# Mutating a minibinder against an Oscillospiraceae phosphoesterase

The starting design is a 73-residue minibinder modelled against a phosphoesterase from Oscillospiraceae. Its second helix lies across the target's strands, while a loop near its C-terminus runs alongside them.

Target sequence: MQIIVLSDNHGRSSVVERIVDAHPGCDTYLHLGDSQGGMAHIQELYPNKTFYCVRGNCDGSCDYPDELELTFQGHHLLAVHGHQQGVKYSLSALLAEGRRRGADICLFGHTHQPCQQYQDGIYLLNPGSCARPAQGRPTYGVLDIRRDQGVLFSLAEV

Starting design: MSEISPEAREEIEAIRRALKEAKSYEERIDALFRLLGVLRKYGLIQNPEIYEAFERLFRSKSGITSLFIYGPQ

Computed backbone of the complex, before any changes:
């Protein structure tokens, strides 16, 4: 199963459209926050695709949850923006929350930096910012999950 | 690689060829999941040279800037 993971577009909804258009065969998209509007319009443009969204620190008042727990192919995912877990300072709080919830994949944004770590049986993954990378080029993630076979996470450039 | 059994070496080289000859992203991903299965089967999960070689080959095929290959440790 493939999931496109993107984050921190900060109102640049055209970047999100470009990413979705680049993956016509992918049906599942996970936005890790700081969309700053526009995801409702994206969902209207792609009615046959599923979008999961969490709230970021810049999203203000919106209907997105602060966290999502999802299960795909027997893998348990915890998705957060990361600002409430202090991910700019360390991943320890996010890792502890993932352990407490029985997650094997923790996804976060906020730092605008890609992250690919594996600790205590848990993947800690950040796609970077698709609009405002901290360094380098804008990126998003391609997550491939298979029951009993593991997890692959690739970074793609926008 | 000198500590890798002939059977394991043969399976790994077959996967390396499949990744090199793959014509789609899905075929490359299939090869990498096969690799994880072989590495688990032969107790080679912690061999960094194998991961580095396959990561380089995977990156050469597309605009992907990095790959994170992980299985259970």
């Amino acid at each position: 199963m493939q999931i496109i993971v993107l984050s921190d577009n900060h109102g640049r909804s055209s970047v999100v459209e470009r990413i979705v258009d680049a993956h016509p065969g992918c049906d599942t998209y996970l936005h890790l926050g700081d969309s700053q509007g526009g995801m409702a319009h994206i969902q209207e443009l792609y009615p046959n695709k599923t979008f999961y969204c969490v709230r970021g620190n810049c999203d203000g008042s919106c209907d997105y949850p602060d966290e999502l727990e999802l299960t795909f192919q027997g893998h348990h995912l915890l998705a957060v923006h990361g600002h409430q877990q202090g991910v700019k300072y360390s991943l320890s709080a996010l890792l502890a929350e993932g352990r407490r919830r029985g997650a094997d994949i923790c996804l976060f944004g906020h730092t605008h930096q890609p992250c690919q770590q594996y600790q205590d049986g848990i993947y800690l993954l950040n796609p970077g910012s698709c609009a405002r990378p901290a360094q380098g080029r804008p990126t998003y993630g391609v997550l491939d999950i298979r029951r009993d076979q593991g997890v692959l996470f690739s970074l793609a450039e926008v | 690689m000198s500590e890798i059994s002939p059977e394991a070496r043969e399976e790994i080289e077959a996967i390396r060829r499949a990744l090199k000859e793959a014509k789609s992203y899905e075929e490359r991903i299939d090869a990498l999941f096969r690799l994880l299965g072989v590495l688990r089967k032969y107790g080679l999960i912690q061999n960094p040279e194998i991961y580095e070689a396959f990561e380089r080959l995977f990156r050469s095929k597309s605009g992907i800037t990095s790959l994170f290959i992980y299985g259970p440790q």

All structures and effects here come from computation, not measurement. Each mutant is compared with the parent sequence, the best design so far. Mutations are always in the binder, with positions 25 to 40 in the second helix and 64 to 72 in the loop. The partners they touch are always the target's.

## Isoleucine 29 to tyrosine, glycine 71 to valine

Ile29 rests on the target's Asp144 and Leu152, while Gly71 grazes Tyr118 and Tyr123. Introduced into the starting design, these mutations are predicted to impair binding. No reliable pose emerges, leaving the cause open.

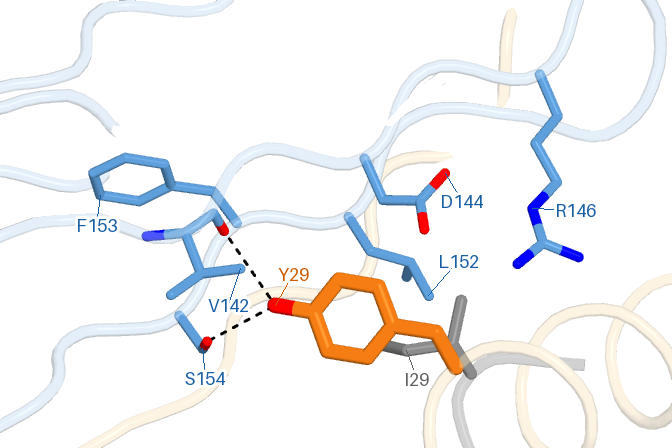
Isoleucine 29 to tyrosine near Asp144 and Leu152, with the old side chain gray, the new orange and target residues blue. Only one of the repeated predictions is pictured each time, with dashes for its possible hydrogen bonds; the text goes by what most predictions agree on, which may be fewer bonds.

## Phenylalanine 33 to methionine, threonine 65 to arginine, leucine 67 to tyrosine

Phe33 covers Asp144, Arg146, Gln149, Gly150 and Leu152. Thr65 shares a backbone hydrogen bond with Leu155, and Leu67 brushes Ser154. The substitutions reduce predicted affinity. The pose is uncertain, though losing Phe33's broad ring may contribute.

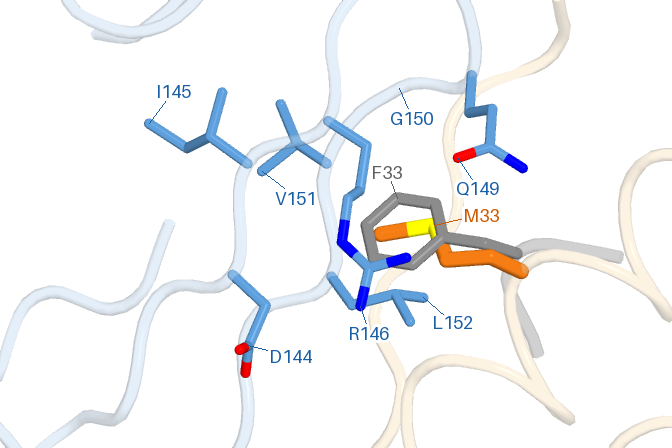
Phenylalanine 33 to methionine near target Arg146 and Leu152.

## Phenylalanine 33 to isoleucine, serine 66 to aspartate, phenylalanine 68 to tyrosine

Phe33 covers the same patch, Ser66 hydrogen-bonds to Gln116 and Leu155, and Phe68 lies against Gln116, Gln117 and Tyr118. Computed affinity falls far below the parent's. Without a dependable pose, no single mutation can be blamed.

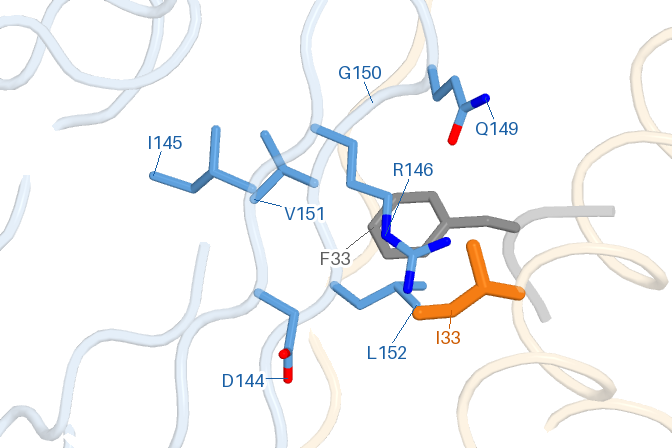
Phenylalanine 33 to isoleucine, overlaid on the parent's pose, near target Arg146 and Leu152.

## Isoleucine 69 to leucine, tyrosine 70 to arginine

Ile69 touches Leu152. Tyr70 sits against Tyr118 and Tyr123, its backbone bonding to the latter. The modelled grip tightens, and this mutant becomes the parent sequence. Leu69 still meets Leu152, Arg70 keeps the backbone bond, and the binder's Ser66 settles against Leu155. An aromatic ring seems unnecessary at 70, but the gain has no obvious source.

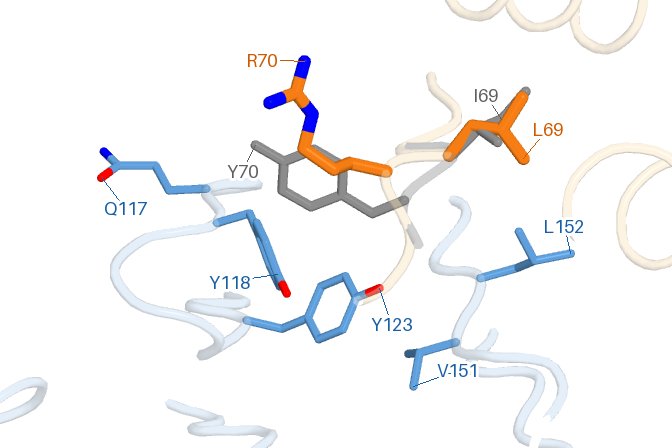
Isoleucine 69 to leucine and tyrosine 70 to arginine near target Tyr123 and Leu152.

## Isoleucine 29 to glutamate, aspartate 30 to glutamine, leucine 67 to tyrosine

Ile29 contacts Asp144 and Leu152, Asp30 forms a salt bridge with Arg146, and Leu67 skims Ser154. This mutant is predicted to be a much weaker binder. Its pose is unresolved, but Glu29 could repel Asp144, and neutral Gln30 cannot form a salt bridge.

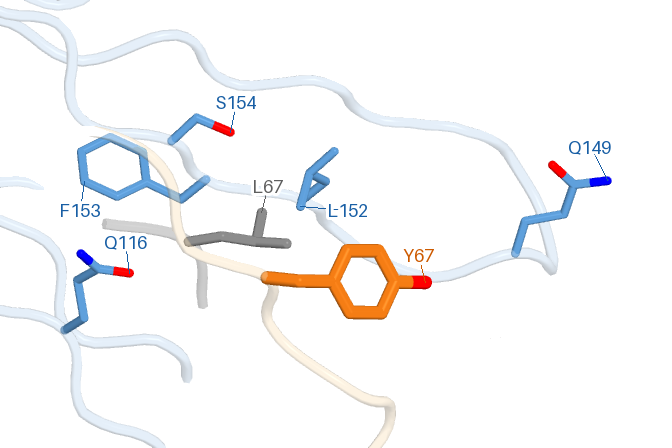
Leucine 67 to tyrosine near target Gln116 and Ser154.

## Leucine 32 to arginine, phenylalanine 33 to tryptophan, isoleucine 64 to leucine

Leu32 and Phe33 both press on Leu152, while Ile64 lies along Ser154, Leu155 and Ala156. For predicted binding, the combination is very harmful. No trustworthy pose results; a charge and a larger ring may fit poorly around nonpolar Leu152.

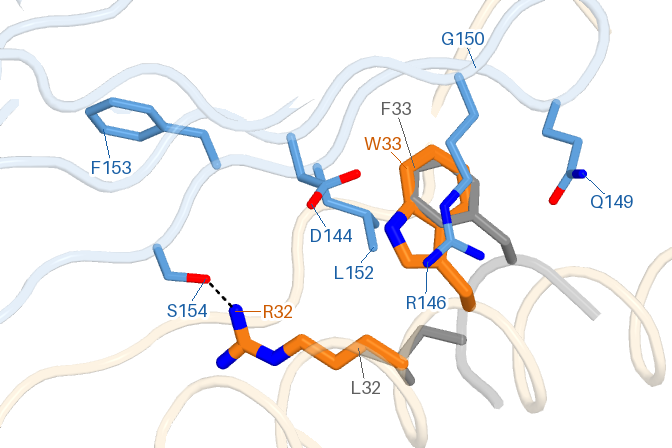
Leucine 32 to arginine and phenylalanine 33 to tryptophan near target Leu152.

## Tyrosine 25 to glutamate, isoleucine 29 to leucine, arginine 40 to glutamate

Tyr25 covers Val142 and hydrogen-bonds to Asp144, Ile29 meets Asp144 and Leu152, and Arg40 bonds to Gln149's backbone. Together, the mutations severely impair modelled binding. Glu25 bonds to Gln2 but leaves Val142, Leu29 loses Leu152, and Glu40 finds no steady partner. Lost nonpolar contact probably contributes.

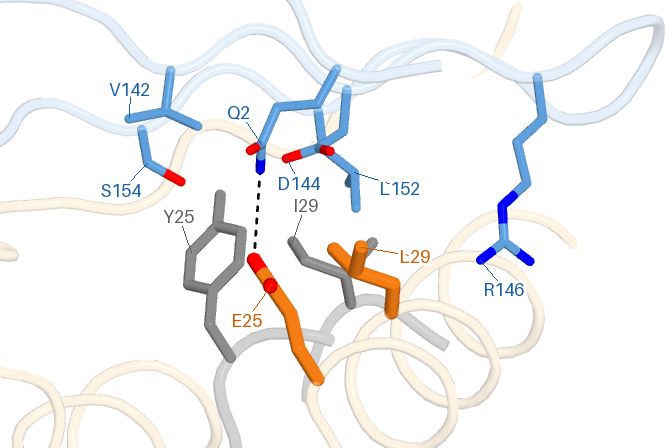
Tyrosine 25 to glutamate and isoleucine 29 to leucine near target Val142 and Asp144.

## Isoleucine 64 to valine, leucine 67 to isoleucine

Ile64 lies along Ser154 to Ala156, whereas Leu67 only brushes Gln116, Phe153 and Ser154. The substitutions enhance predicted affinity and are carried forward. Val64 makes lighter contact, Ile67 nestles against Ser154, and the binder's Tyr25 gains a hydrogen bond to Ser154. Both new residues are beta-branched, which may favor an extended backbone beside the target's strand.

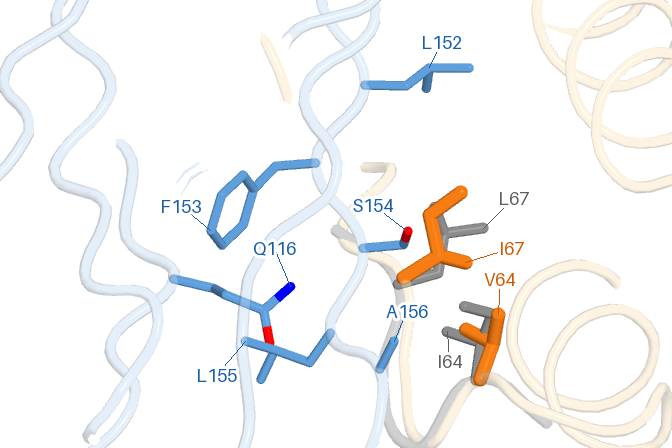
Isoleucine 64 to valine and leucine 67 to isoleucine along target Ser154 and Leu155.

## Serine 2 to proline, glutamate 26 to asparagine, proline 72 to valine

Ser2, in the N-terminal loop, has no steady partner. Glu26 grazes Gln2, and Pro72 rests on Tyr123. Computed affinity improves, giving a new parent sequence. Pro2 stays clear and Val72 eases off Tyr123, while Asn26 hydrogen-bonds to Gln2 and the binder's Gly71 backbone to Tyr118. These bonds may outweigh the one Tyr25 loses to Asp144.

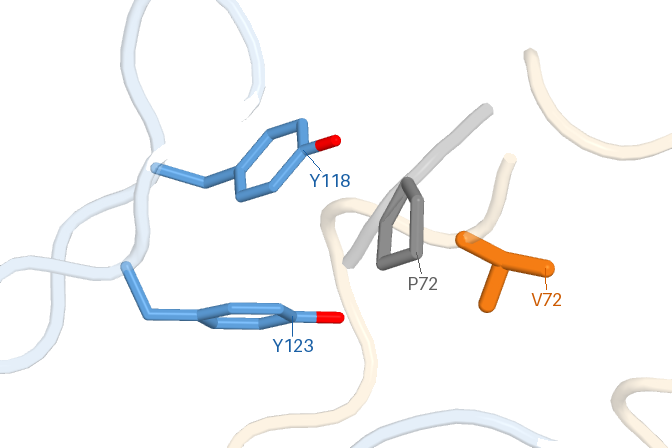
Proline 72 to valine near target Tyr118 and Tyr123.

## Leucine 32 to methionine, threonine 65 to proline

Leu32 leans on Leu152, while Thr65 bonds to Leu155's backbone and touches Glu157. The predicted grip loosens sharply. Met32 scarcely reaches Leu152, and Pro65 lies along Leu155 to Glu157 without hydrogen-bonding. Proline has no backbone NH and restricts the chain, so it may suit this strand poorly.

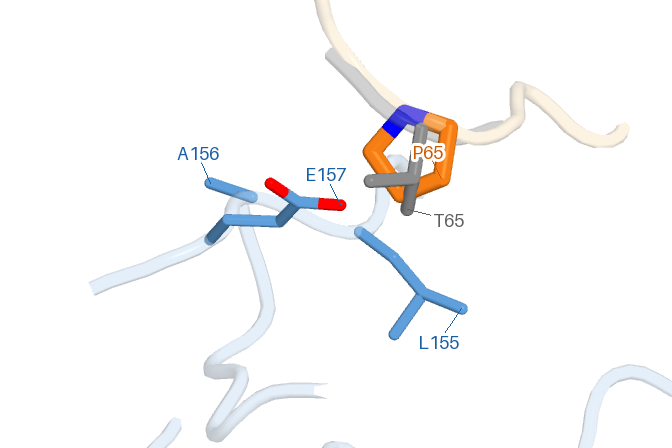
Threonine 65 to proline beside target Leu155, Ala156 and Glu157.

## Aspartate 30 to asparagine, phenylalanine 68 to tryptophan, leucine 69 to valine

Asp30 pairs with Arg146, Phe68 contacts Gln116 to Tyr118 and Tyr123, and Leu69 grazes Leu152. This mutant is expected to bind more weakly. Trp68 additionally reaches Leu125 and Val69 meets Leu152, but Asn30 offers Arg146 only a hydrogen bond, and the binder's Gly71 releases Tyr118. Extra packing may not repay the lost charge pair.

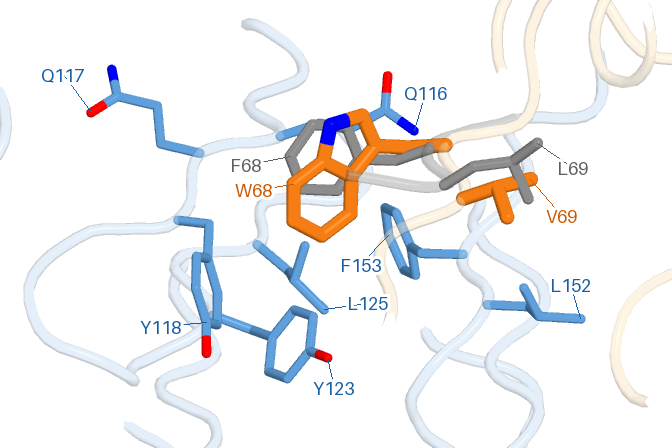
Phenylalanine 68 to tryptophan and leucine 69 to valine near target Tyr118, Leu125 and Leu152.

## Threonine 65 to proline, phenylalanine 68 to serine

Thr65 and Phe68 make backbone bonds to Leu155 and Phe153, respectively, and Phe68's ring meets Tyr118 and Tyr123. The pair is very harmful to modelled binding. Both backbone pairings disappear, and Ser68 manages only a backbone bond to Gln116. Serine is probably too small and polar to replace the ring.

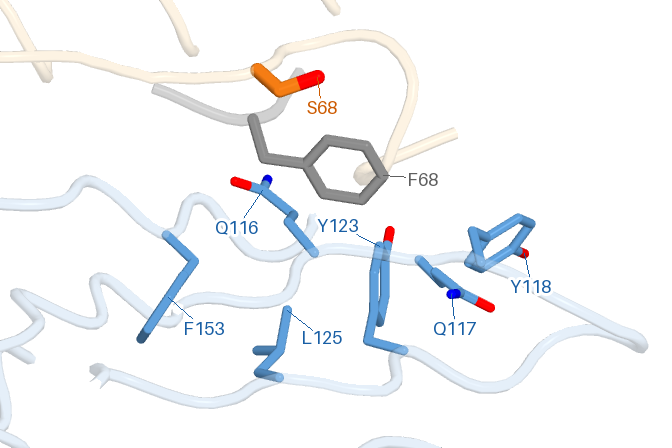
Phenylalanine 68 to serine near target Gln116, Tyr118 and Tyr123.

## Serine 66 to valine, isoleucine 67 to alanine, phenylalanine 68 to leucine

Ser66 bonds to Gln116 and Leu155, Ile67 touches Ser154, and Phe68 pairs with Phe153's backbone. In the parent, these mutations greatly impair predicted binding. Val66 now touches Ser154, Ala67 takes over the Phe153 bond, and Leu68 meets Leu152. The loop appears to slip by one residue, abandoning its earlier fit.

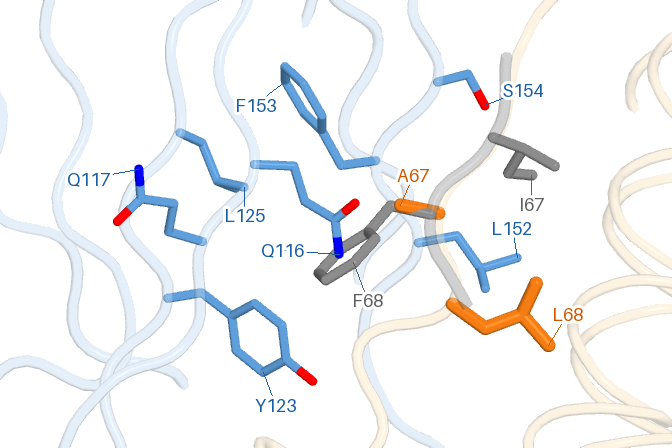
Isoleucine 67 to alanine and phenylalanine 68 to leucine near target Leu152 and Phe153.

## Tyrosine 25 to phenylalanine, threonine 65 to proline

Tyr25 covers Val142 and hydrogen-bonds to Ser154, while Thr65 bonds to Leu155. The substitutions reduce computed affinity. Phe25 rests on Val142 and Ser154, Pro65 again makes no hydrogen bond, and the binder's Ser66 loses its bond to Gln116. Proline is the likelier cause, given its earlier showings.

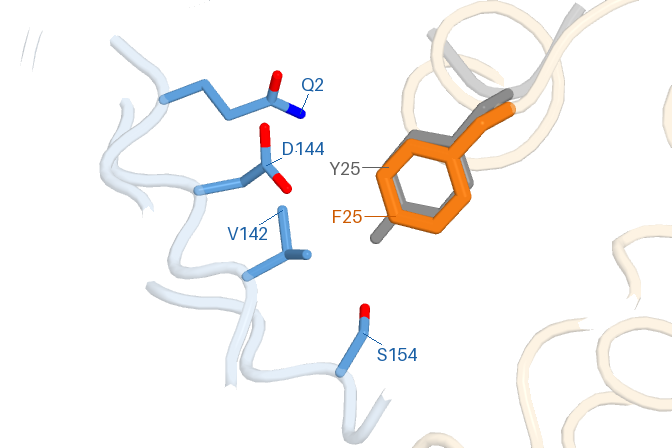
Tyrosine 25 to phenylalanine, from the Pro65 mutant, near target Val142 and Ser154.

## Tyrosine 25 to phenylalanine, glycine 71 to alanine, valine 72 to serine

Tyr25 contacts Val142 and Ser154, Gly71's backbone bonds to Tyr118 and Tyr123, and Val72 grazes Tyr123. Predicted affinity improves, and this becomes the parent sequence. Phe25 rests on Val142 and Ser154, while Ala71 and Ser72 only skim the tyrosines. The binder's Phe33, Val64 and Ile67 gain contact with Val151, Glu157 and Leu152, respectively, which may explain the benefit.

Tyr25's hydroxyl thus looks dispensable. Thr65 also loses its Leu155 bonds here, so proline's apparent cost may involve backbone shape as well as hydrogen bonding.

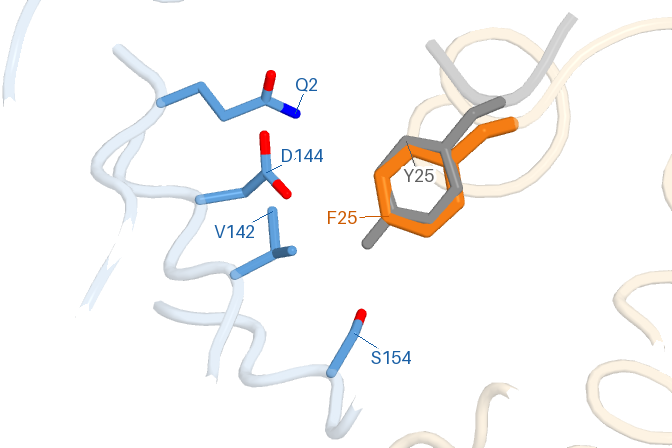
Tyrosine 25 to phenylalanine, from the Ala71 and Ser72 mutant, near target Val142 and Ser154.

## Phenylalanine 25 to leucine, isoleucine 29 to methionine, serine 72 to leucine

Phe25 covers Val142 and Ser154, Ile29 meets Asp144 and Leu152, and Ser72 brushes Tyr118 and Tyr123. The modelled grip loosens greatly. The pose is unreliable, but all three new residues are nonpolar, hinting that hydrophobicity alone is insufficient.

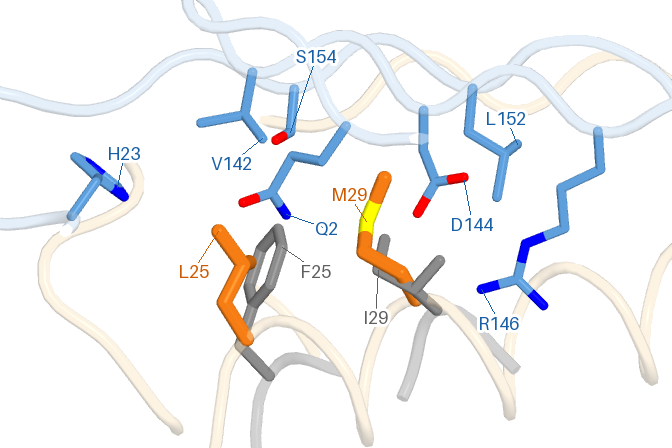
Phenylalanine 25 to leucine and isoleucine 29 to methionine near target Val142 and Leu152.

## Asparagine 26 to serine, isoleucine 29 to histidine, leucine 32 to isoleucine

Asn26 bonds to Gln2, while Ile29 and Leu32 share Leu152. This mutant is predicted to be a far weaker binder. Ser26 loses the bond, Ile32 keeps Leu152, and His29 hydrogen-bonds to Asp144 and Ser154. However, the pose shifts, and the binder's Phe33 and Leu36 lose Val151 and Leu152, respectively. The new bonds may come at the expense of packing.

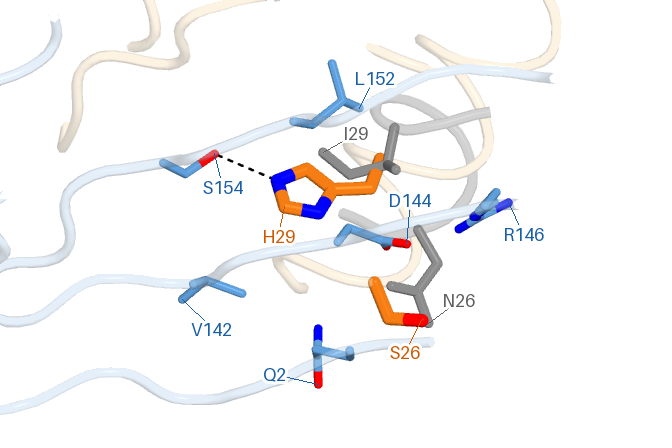
Asparagine 26 to serine and isoleucine 29 to histidine near target Gln2 and Asp144.

## Phenylalanine 25 to glycine, phenylalanine 68 to tyrosine

Phe25 covers Val142 and Ser154, and Phe68 lies against Gln116 to Tyr118 and Tyr123. For computed binding, the pair is very harmful. Tyr68 keeps those contacts and adds a bond to Tyr118's backbone, whereas Gly25 has no steady partner. Glycine is the likelier culprit, since it removes the ring and tends to destabilize helices.

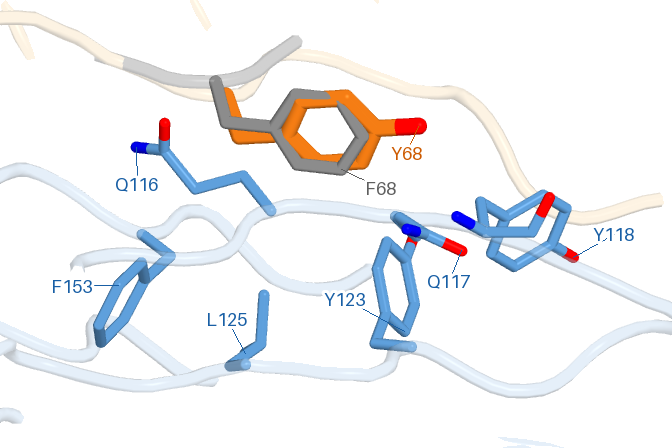
Phenylalanine 68 to tyrosine near target Tyr118 and Tyr123.

## The overall best design

The best design is the mutant that introduced Phe25, Ala71 and Ser72, and it inherits Pro2, Asn26, Val64, Ile67, Leu69 and Arg70. It is predicted to bind far better than the start, with a confidently modelled interface.

Final sequence: MPEISPEAREEIEAIRRALKEAKSFNERIDALFRLLGVLRKYGLIQNPEIYEAFERLFRSKSGVTSIFLRASQ

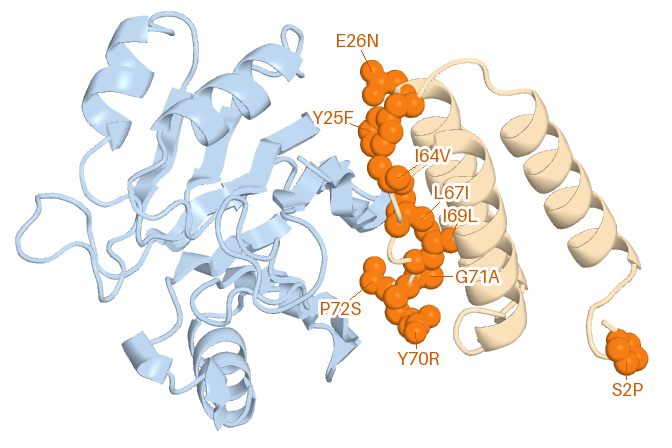
The final complex, with the target pale blue, the binder pale orange and side chains that differ from the start as orange spheres.

## What the target wants

Mutations always came in groups, so individual preferences are inferences. On the binder's helix, the predictions favor an aromatic ring at 25 over the target's Val142, and nonpolar Ile29, Leu32, Phe33 and Leu36 around its Leu152. Polar partners border this patch: the binder's Asn26, Asp30 and Arg40 meet the target's Gln2, Arg146 and Gln149 backbone, respectively.

In the binder's loop, they favor beta-branched residues at 64 and 67, and backbone bonds from Ser66, Phe68 and Arg70 to the target's Leu155, Phe153 and Tyr123. Phenylalanine is preferred at 68, against the target's Tyr118 and Tyr123.

The predictions argue against proline at 65, losing the rings at 25, 33 or 68, neutralizing Asp30, and placing charged or polar side chains at 29 or 32. An added hydrogen bond is no guarantee of improvement when the surrounding packing suffers.